# Fitting a nanobody to a mixed polar and hydrophobic strand surface

The site posed a problem of mixed chemistry: its strands and adjoining loops displayed leucine, isoleucine and phenylalanine beside amides, charges and accessible backbone groups. A binder had to cover the nonpolar patches without leaving their polar neighbors short of hydrogen-bond partners. The target was a PEP-CTERM sorting domain-containing protein from Gammaproteobacteria, and the binder was a nanobody.

Target sequence: MKHFTYALALAGLLGLNAGAQAAIVSVDVDRFEEGFQNIQDTTLDSAPVTDTVSLTPANGVATSRTVAINVLSYSAGATNQLTVTADPTVSLLDVINEVGEDSEVRVSWVIPASLIPNDAFNTFFRIAVLQSDGNDLSVEFLLNGTALGNFAVPGNTFNQDLLFTASAAQINAGGTLEMIINGQAGWDADFDDIGFAYETPTAAPEPVSLALFGAGLIGMRRLRRRAIPA

Starting nanobody: EVQLVESGGGVVQPGGSLRLSCAASGFTFSDYMMAWYRQAAGIERELIASIIPNGGPNYVDSVKGRFTISRDNSENTMYLQMNSLRAEDTGLYYCARYDFGDEITVYWGQGTLVTVSS

Predicted complex (target, then binder):
Amino acid sequence: MKHFTYALALAGLLGLNAGAQAAIVSVDVDRFEEGFQNIQDTTLDSAPVTDTVSLTPANGVATSRTVAINVLSYSAGATNQLTVTADPTVSLLDVINEVGEDSEVRVSWVIPASLIPNDAFNTFFRIAVLQSDGNDLSVEFLLNGTALGNFAVPGNTFNQDLLFTASAAQINAGGTLEMIINGQAGWDADFDDIGFAYETPTAAPEPVSLALFGAGLIGMRRLRRRAIPA
Amino acid sequence: EVQLVESGGGVVQPGGSLRLSCAASGFTFSDYMMAWYRQAAGIERELIASIIPNGGPNYVDSVKGRFTISRDNSENTMYLQMNSLRAEDTGLYYCARYDFGDEITVYWGQGTLVTVSS
Repeated sequence: MKHFTYALALAGLLGLNAGAQAAIVSVDVDRFEEGFQNIQDTTLDSAPVTDTVSLTPANGVATSRTVAINVLSYSAGATNQLTVTADPTVSLLDVINEVGEDSEVRVSWVIPASLIPNDAFNTFFRIAVLQSDGNDLSVEFLLNGTALGNFAVPGNTFNQDLLFTASAAQINAGGTLEMIINGQAGWDADFDDIGFAYETPTAAPEPVSLALFGAGLIGMRRLRRRAIPA
Repeated sequence: EVQLVESGGGVVQPGGSLRLSCAASGFTFSDYMMAWYRQAAGIERELIASIIPNGGPNYVDSVKGRFTISRDNSENTMYLQMNSLRAEDTGLYYCARYDFGDEITVYWGQGTLVTVSS
């Protein structure tokens, strides 16, 4: 399926009209189709448990993924186990805290420089929360240490996309994209793939010289992955 | 038909405040992420704040701490409270709805003009 990079100009007579619908180019960063990881932290006050895998362009533009996890506290009498699984067989990131356990999960990606046209605008990173349990959580993104935003995600969230604005220059610098997830004690959640998106100025032809010979910036359409069999 | 109608724009002095509203119709408002965009003269529109159905907000740095996005799902209305306004906040403000299907698309309102001048 081809992606449209064309949007019709506004009606100029009134000088004010944003009613045109624009298609946004999407680029996968990590589809969670490669790099099996299963890591656990069962100790309080320890150094974070980390694991790093290499990723190929078939999985998105990220060249590696690092998961770093740390149990922060637990209730008396609770089992103190945090498990994070990046599972290519279901194409998702799964986080399970035992009841009464508070934790922090950090996922970081190395992304290449120069991924999008320099005149790209309306640029953002995106991740989907497929599902969360009854506990609230927060999701923060940083790019090269610069905060892009923080969403409070109420418990029992399903199929919710979160957007984190970054400029075209920030994305084209490449570097380290980091997601930080925290929540109420006992929080569980599943996350779908992460990507970024952008628009280009109208009337530009499909930019063969910009996209086809590089890191796969051709506009892509794909079915949203879901954790449930429904 | 999806309809987004902005209101509340006007002329205000630097340091002043304004509250924008976006009335939504033609869809189940409570199911969708909504956003505010700003377009200054001579540049492309930019996302400045977004809000998920359950009320979680997000902001770009240039407005963080000065602007507050909110929604009232029972009234099908999104708001932008703008405080400590600066000349660089002058522009056309758009309400937007995101669709996250196989393709990401955005539906726009007509915009409401905010002018910050002494």

All structures and binding outcomes here are predictions, with no experimental measurements behind them. Numbering is sequential along each chain and follows no antibody scheme. Mutations were always in the binder, and each variant was built on and compared with the template, the best design up to that point.

## 1. p.Met33Thr, p.Pro53Gln and p.Tyr98Phe

In the starting nanobody, CDR1 Met33 lay against target Leu162 and Leu163, CDR2 Pro53 against target Gln160, and CDR3 Tyr98 against target Phe124 and Leu163. The variant came out ahead in the prediction and became the template.

Thr33 and the Gln53 backbone hydrogen-bonded to target Gln160, while Phe98 kept the ring's packing. Satisfying that target amide may have helped, but the pose shifted and no mutation was isolated.

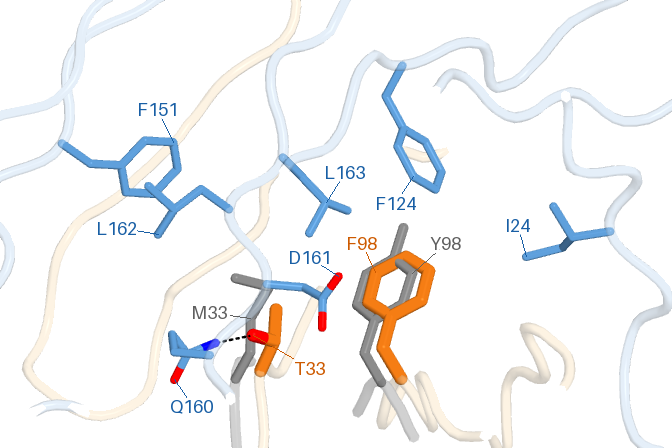
Mutations p.Met33Thr and p.Tyr98Phe, old side chains gray and new ones orange, with target Phe124, Gln160 and Leu163 in blue. These views use one predicted model apiece and draw its polar contacts as dashes; only those that persist from model to model count as bonds in the text.

## 2. p.Thr105Pro

Thr105 in CDR3 had no stable contact with the target. Proline was predicted to be strongly deleterious and was dropped. No reliable pose emerged, so contacts could not explain the result. Proline restricts the backbone and removes its amide hydrogen, which may have distorted the loop.

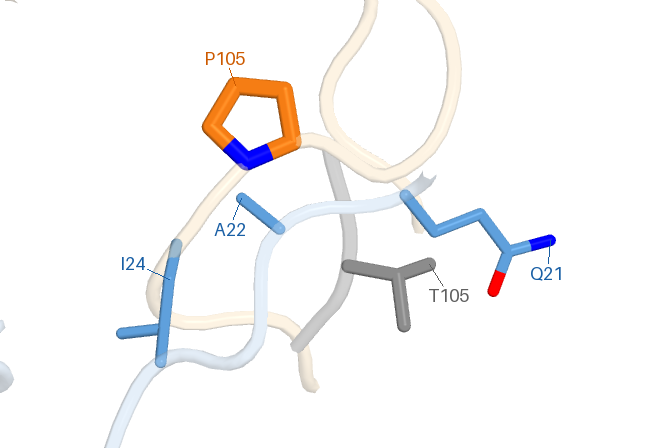
Mutation p.Thr105Pro, superimposed on the template's pose, with target Gln21, Ala22 and Ile24.

## 3. p.Thr33Leu

The template's Thr33 hydrogen-bonded to target Gln160. Leucine outperformed it in silico and was carried forward.

In a shifted pose, Leu33 rested on target Asp161 and Leu163. The added packing apparently outweighed losing the bonds from binder Thr33 and the Gln53 backbone to target Gln160, at least in this background.

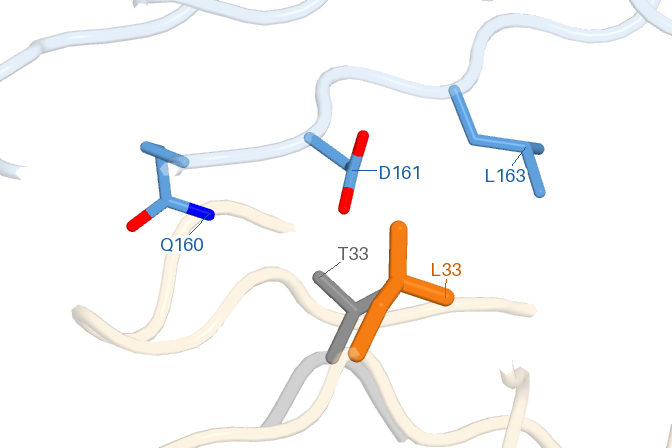
Mutation p.Thr33Leu beside target Gln160, Asp161 and Leu163.

## 4. p.Asn58Trp, p.Phe100Trp and p.Ile104Trp

CDR2 Asn58 hydrogen-bonded to target Leu148 and Thr165 and touched Phe151. In CDR3, Phe100 covered target Arg126 and Asp161, and Ile104 met target Ile24 and Phe124. The variant ranked far lower and was discarded.

Trp58 retained only target Thr165, Trp100 bonded to target Asp161, and Trp104 spread across a broader patch. Binder Ile52 and Asn54 lost packing, suggesting that the combined bulk displaced CDR2.

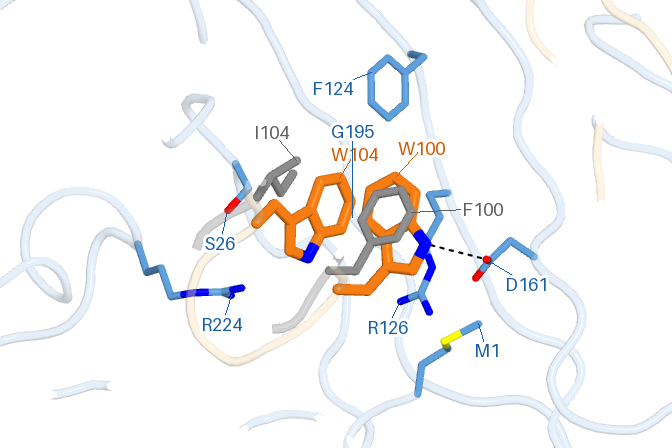
Mutations p.Ile104Trp and p.Phe100Trp with target Ser26, Phe124, Arg126 and Asp161.

## 5. p.Leu33Asn, p.Gly56Tyr and p.Gly101Thr

Leu33 contacted target Asp161 and Leu163, CDR2 Gly56 grazed target Phe151, and CDR3 Gly101 had no lasting partner. The combination was computed to be highly unfavorable, and the template stood.

Asn33 bonded to target Gln160 and Asp161, Tyr56 lay along target Asn150 to Ala152, and Thr101 reached target Arg221 and Arg224. These gains may not have repaid the loss of leucine's packing or the glycines' backbone freedom.

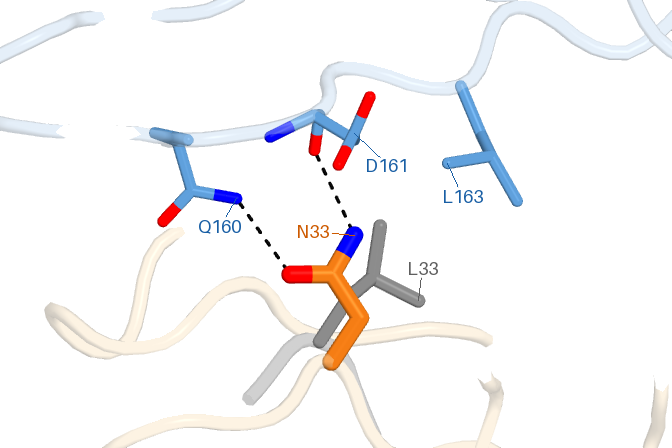
Mutation p.Leu33Asn with target Gln160, Asp161 and Leu163.

## 6. p.Tyr107Arg

Tyr107, at the end of CDR3, made no persistent target contact in the template. Arginine was predicted to be neutral and was not adopted. It only brushed target Gln21, so the new charge probably remained in solvent.

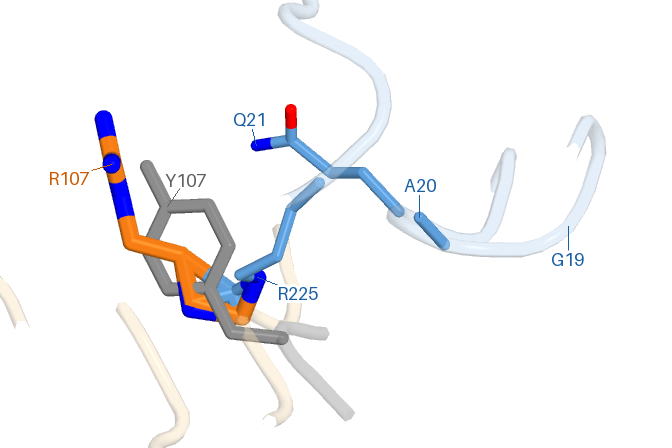
Mutation p.Tyr107Arg near target Ala20, Gln21 and Arg225.

## 7. p.Asn58Tyr

Asn58 bonded to the target's Leu148 backbone and to both backbone and side chain of Thr165, while touching Phe151. Tyrosine underperformed in silico, so asparagine stayed.

Tyr58 kept the bonds to target Thr165 and added packing against Phe164, but lost Leu148. Binder Tyr59 also lost its backbone bond to target Thr165. A large ring likely fitted this polar network less well than a compact amide.

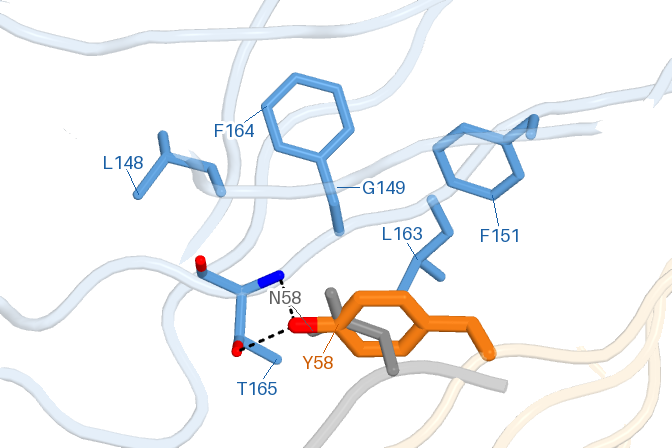
Mutation p.Asn58Tyr among target Leu148, Phe151, Phe164 and Thr165.

## 8. p.Ile104Ala

Ile104 sat against the hydrophobic target pair Ile24 and Phe124. The alanine variant came out behind in the prediction and was set aside.

Ala104 still touched target Ile24 and formed a backbone bond with it, but no longer reached Phe124. The binder's framework contacts around target Asn122 also rearranged. Reduced nonpolar coverage was a plausible cause.

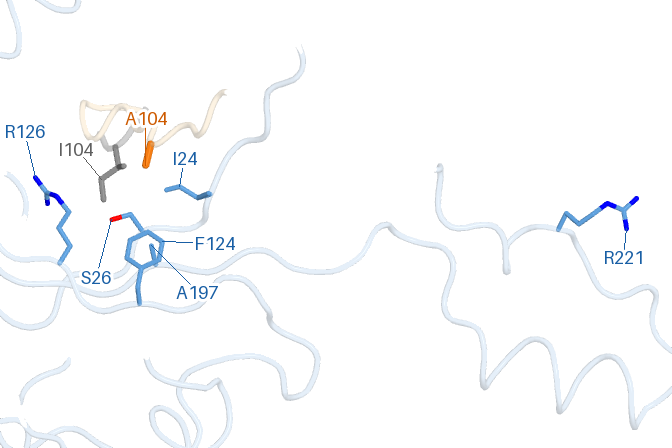
Mutation p.Ile104Ala with target Ile24, Ser26 and Phe124.

## 9. p.Asp31Asn, p.Ile52Leu and p.Ile104Phe

CDR1 Asp31 had no regular partner, CDR2 Ile52 touched target Phe151, Gln160 and Leu162, and Ile104 touched target Ile24 and Phe124. This variant ranked much lower, leaving the template unchanged.

Asn31 stayed unengaged and Leu52 kept the same partners. Phe104 exchanged target Phe124 for Ser26 and Ala197, while binder Tyr59 and Val60 lost target Thr165. Altered shape at binder position 52 or 104 may have been responsible.

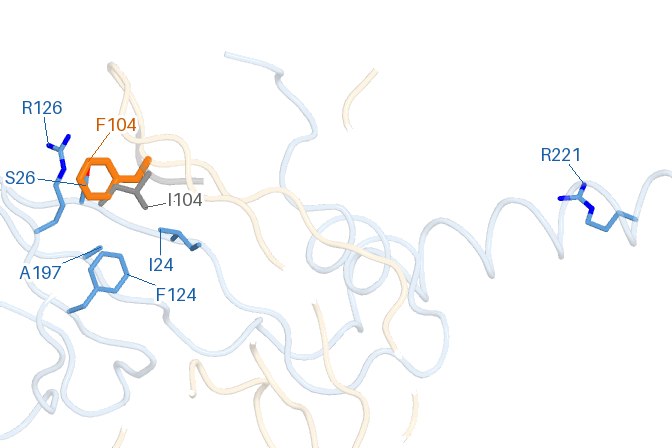
Mutation p.Ile104Phe with target Ile24, Ser26, Phe124 and Ala197.

## 10. p.Ile52Leu, p.Pro57Lys and p.Ile104Leu

Ile52 and Ile104 had the partners just described, and CDR2 Pro57 skimmed target Phe151. Together, the mutations were predicted to be severely deleterious, and none was kept.

Both leucines preserved the isoleucines' partners, and Lys57 made only glancing contact, so local contacts explained little. The pose moved, perhaps through changed side-chain branching or the loss of proline's rigidity.

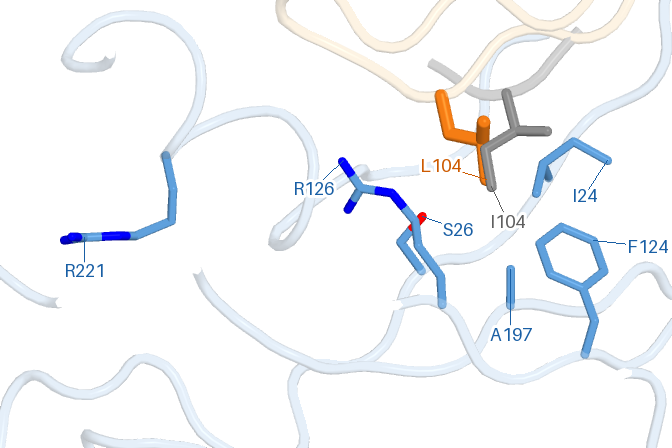
Mutation p.Ile104Leu beside target Ile24, Phe124 and Arg126.

## 11. p.Ile52Pro

Ile52 nestled among target Phe151, Gln160 and Leu162. Proline ranked about level with it, and the template was retained.

Pro52 touched only target Gln160, but binder Gln53 gained bonds to the target backbone at Asn159 and Asp161. These may have offset the lost packing.

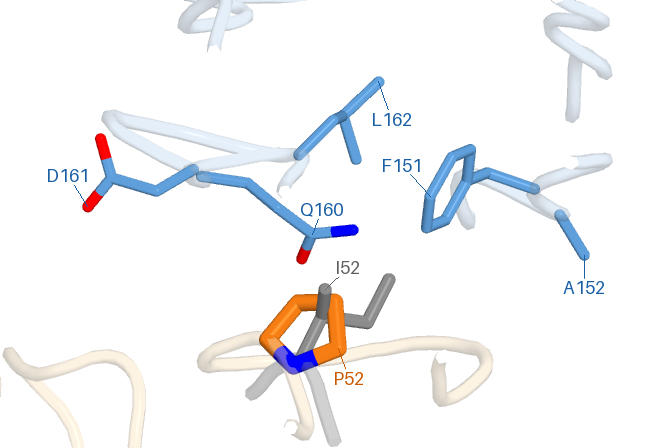
Mutation p.Ile52Pro with target Phe151, Gln160 and Leu162.

## 12. p.Tyr107Phe

This mutation removed the hydroxyl from Tyr107, which lacked a consistent target partner. The prediction was essentially unchanged, and tyrosine remained. Phe107 was equally unengaged, as expected of a peripheral position that had also tolerated arginine.

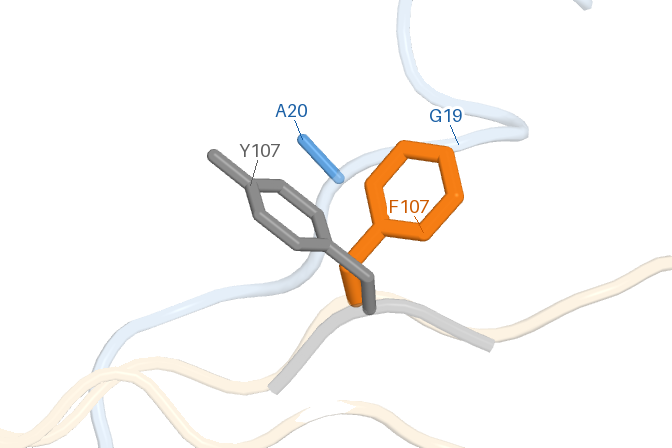
Mutation p.Tyr107Phe near target Gly19 and Ala20.

## 13. p.Phe100Asn

The Phe100 ring lay across target Arg126 and Asp161. Asparagine came out far behind in the prediction and was rejected.

Asn100 scarcely reached target Asn159 and Asp161, and the binder's CDR2 hydrogen bonds rearranged as the pose shifted. Aromatic faces pack well against arginine, and a short amide probably could not supply that surface, even beside charged residues.

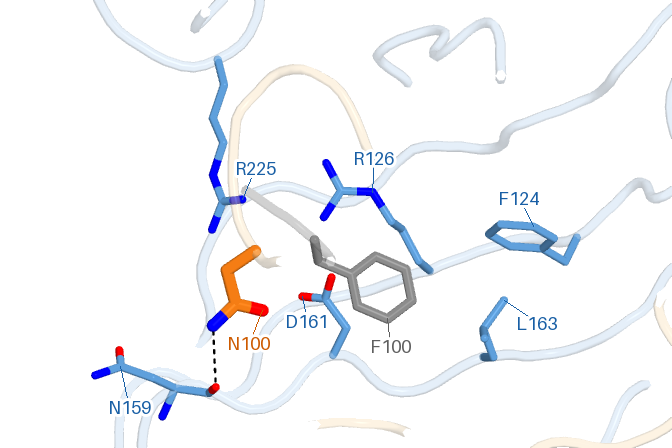
Mutation p.Phe100Asn with target Arg126, Asn159 and Asp161.

## 14. p.Gln53Pro, p.Pro57Thr and p.Phe98Tyr

Gln53 bonded to and lay against target Gln160, Pro57 grazed target Phe151, and Phe98 contacted target Phe124 and Leu163. The variant was computed to be unfavorable and went no further.

Pro53 kept the packing without the hydrogen bond, Thr57 made a backbone bond with target Ala152, and Tyr98 bonded to target Asn122. Losing the glutamine's bond may have mattered, though the effects could not be separated.

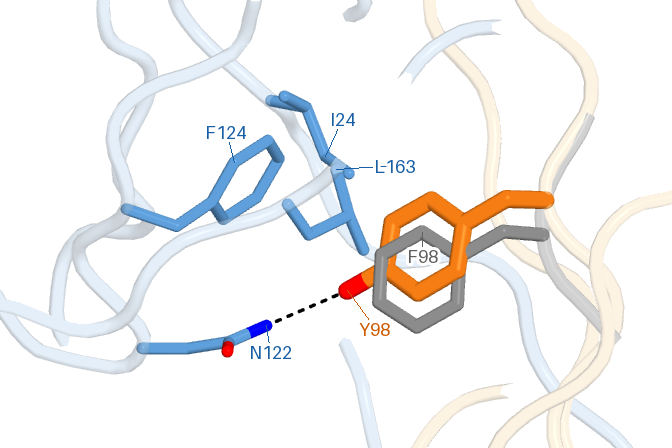
Mutation p.Phe98Tyr with target Asn122, Phe124 and Leu163.

## 15. p.Ile52Tyr, p.Gly56Leu and p.Glu103Arg

Ile52 met target Phe151, Gln160 and Leu162, Gly56 lightly touched target Phe151, and CDR3 Glu103 had no settled contact. The variant underperformed by a wide margin in silico, so the template held.

Tyr52 added a bond to the target's Leu163 backbone, Leu56 reached target Pro154, and Arg103 brushed target Ser26. Binder Gln53 lost packing and Asn58 lost its bond to the target's Thr165 backbone, possibly reflecting a crowded CDR2.

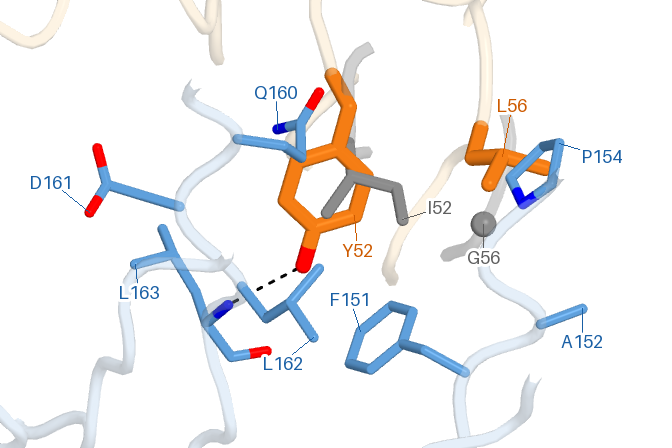
Mutations p.Ile52Tyr and p.Gly56Leu with target Phe151, Pro154, Gln160 and Leu163.

## 16. p.Leu33Thr, p.Glu103Tyr and p.Val106Ala

Leu33 rested on target Asp161 and Leu163, Glu103 was unengaged, and CDR3 Val106 just reached target Ile24. The combination was predicted to be beneficial and became the template.

Thr33 kept leucine's packing partners while bonding to target Gln160 and the Asp161 backbone. The binder's Asp31 backbone also engaged target Gln160. Tyr103 grazed target Arg221 and Leu223, and Ala106 grazed target Ile24. Since leucine had outranked threonine in variant 3, the CDR3 mutations may have enabled a pose that suited threonine, or contributed the gain themselves.

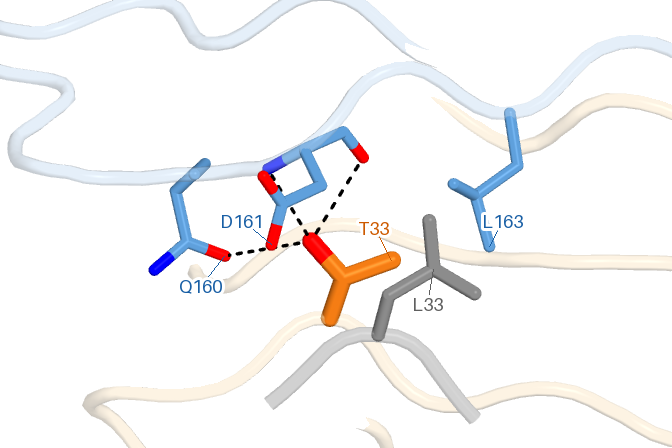
Mutation p.Leu33Thr beside target Gln160, Asp161 and Leu163.

## 17. p.Thr33Leu, p.Met34Leu and p.Tyr103Asp

Thr33 engaged target Gln160, Asp161 and Leu163, CDR1 Met34 had no stable target contact, and Tyr103 skimmed target Arg221 and Leu223. The variant ranked far lower and was not kept.

Leu33 touched only target Leu163, Leu34 and Asp103 found no partners, and binder Asp31 lost its bond to target Gln160. Dismantling that polar network was a likely cost, although changed internal packing or the new charge could have contributed.

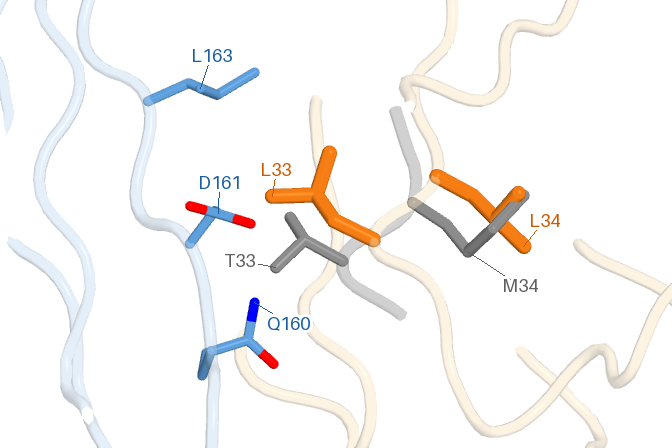
Mutations p.Thr33Leu and p.Met34Leu with target Gln160, Asp161 and Leu163.

## The resulting design and what the target favored

Variant 16 was the best overall and ranked far above the starting nanobody in the prediction. It carried p.Met33Thr, p.Pro53Gln, p.Tyr98Phe, p.Glu103Tyr and p.Val106Ala, and its interface was modelled with confidence.

Final nanobody: EVQLVESGGGVVQPGGSLRLSCAASGFTFSDYTMAWYRQAAGIERELIASIIQNGGPNYVDSVKGRFTISRDNSENTMYLQMNSLRAEDTGLYYCARFDFGDYITAYWGQGTLVTVSS

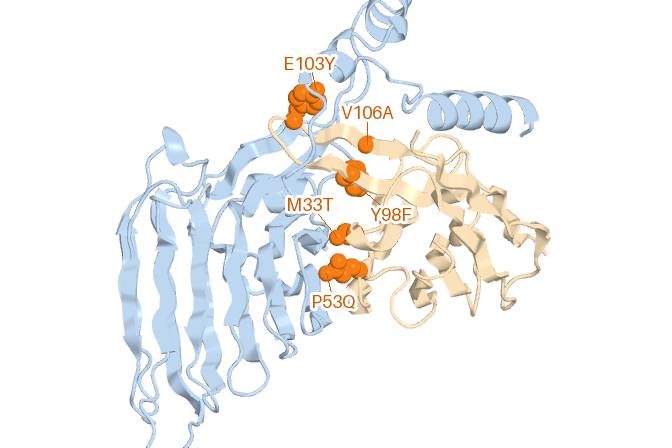
The final complex, target pale blue and binder pale orange, with side chains that differ from the start as orange spheres.

The predictions favored hydrogen bonds around target Gln160 alongside nonpolar coverage of target Ile24, Phe124 and Leu163. Binder Thr33 and Gln53 served the polar role, although the choice between threonine and leucine at position 33 depended on the background. Binder Phe98, Phe100 and Ile104 supplied the coverage, while framework Tyr37 and Arg45 engaged target Asn122 and Glu199, respectively.

Single mutations gave the clearest guidance for the binder: a compact amide at 58, an aromatic ring at 100, more hydrophobic reach than alanine at 104, and no proline at 105. Position 107 tolerated both replacements, and 52 tolerated proline. Every combination that enlarged Gly56 or replaced Ile104 fell far behind, though individual blame remained uncertain. Overall, the predictions favored preserving these shapes and avoiding extra bulk that gained local contacts at the expense of existing ones in CDR2.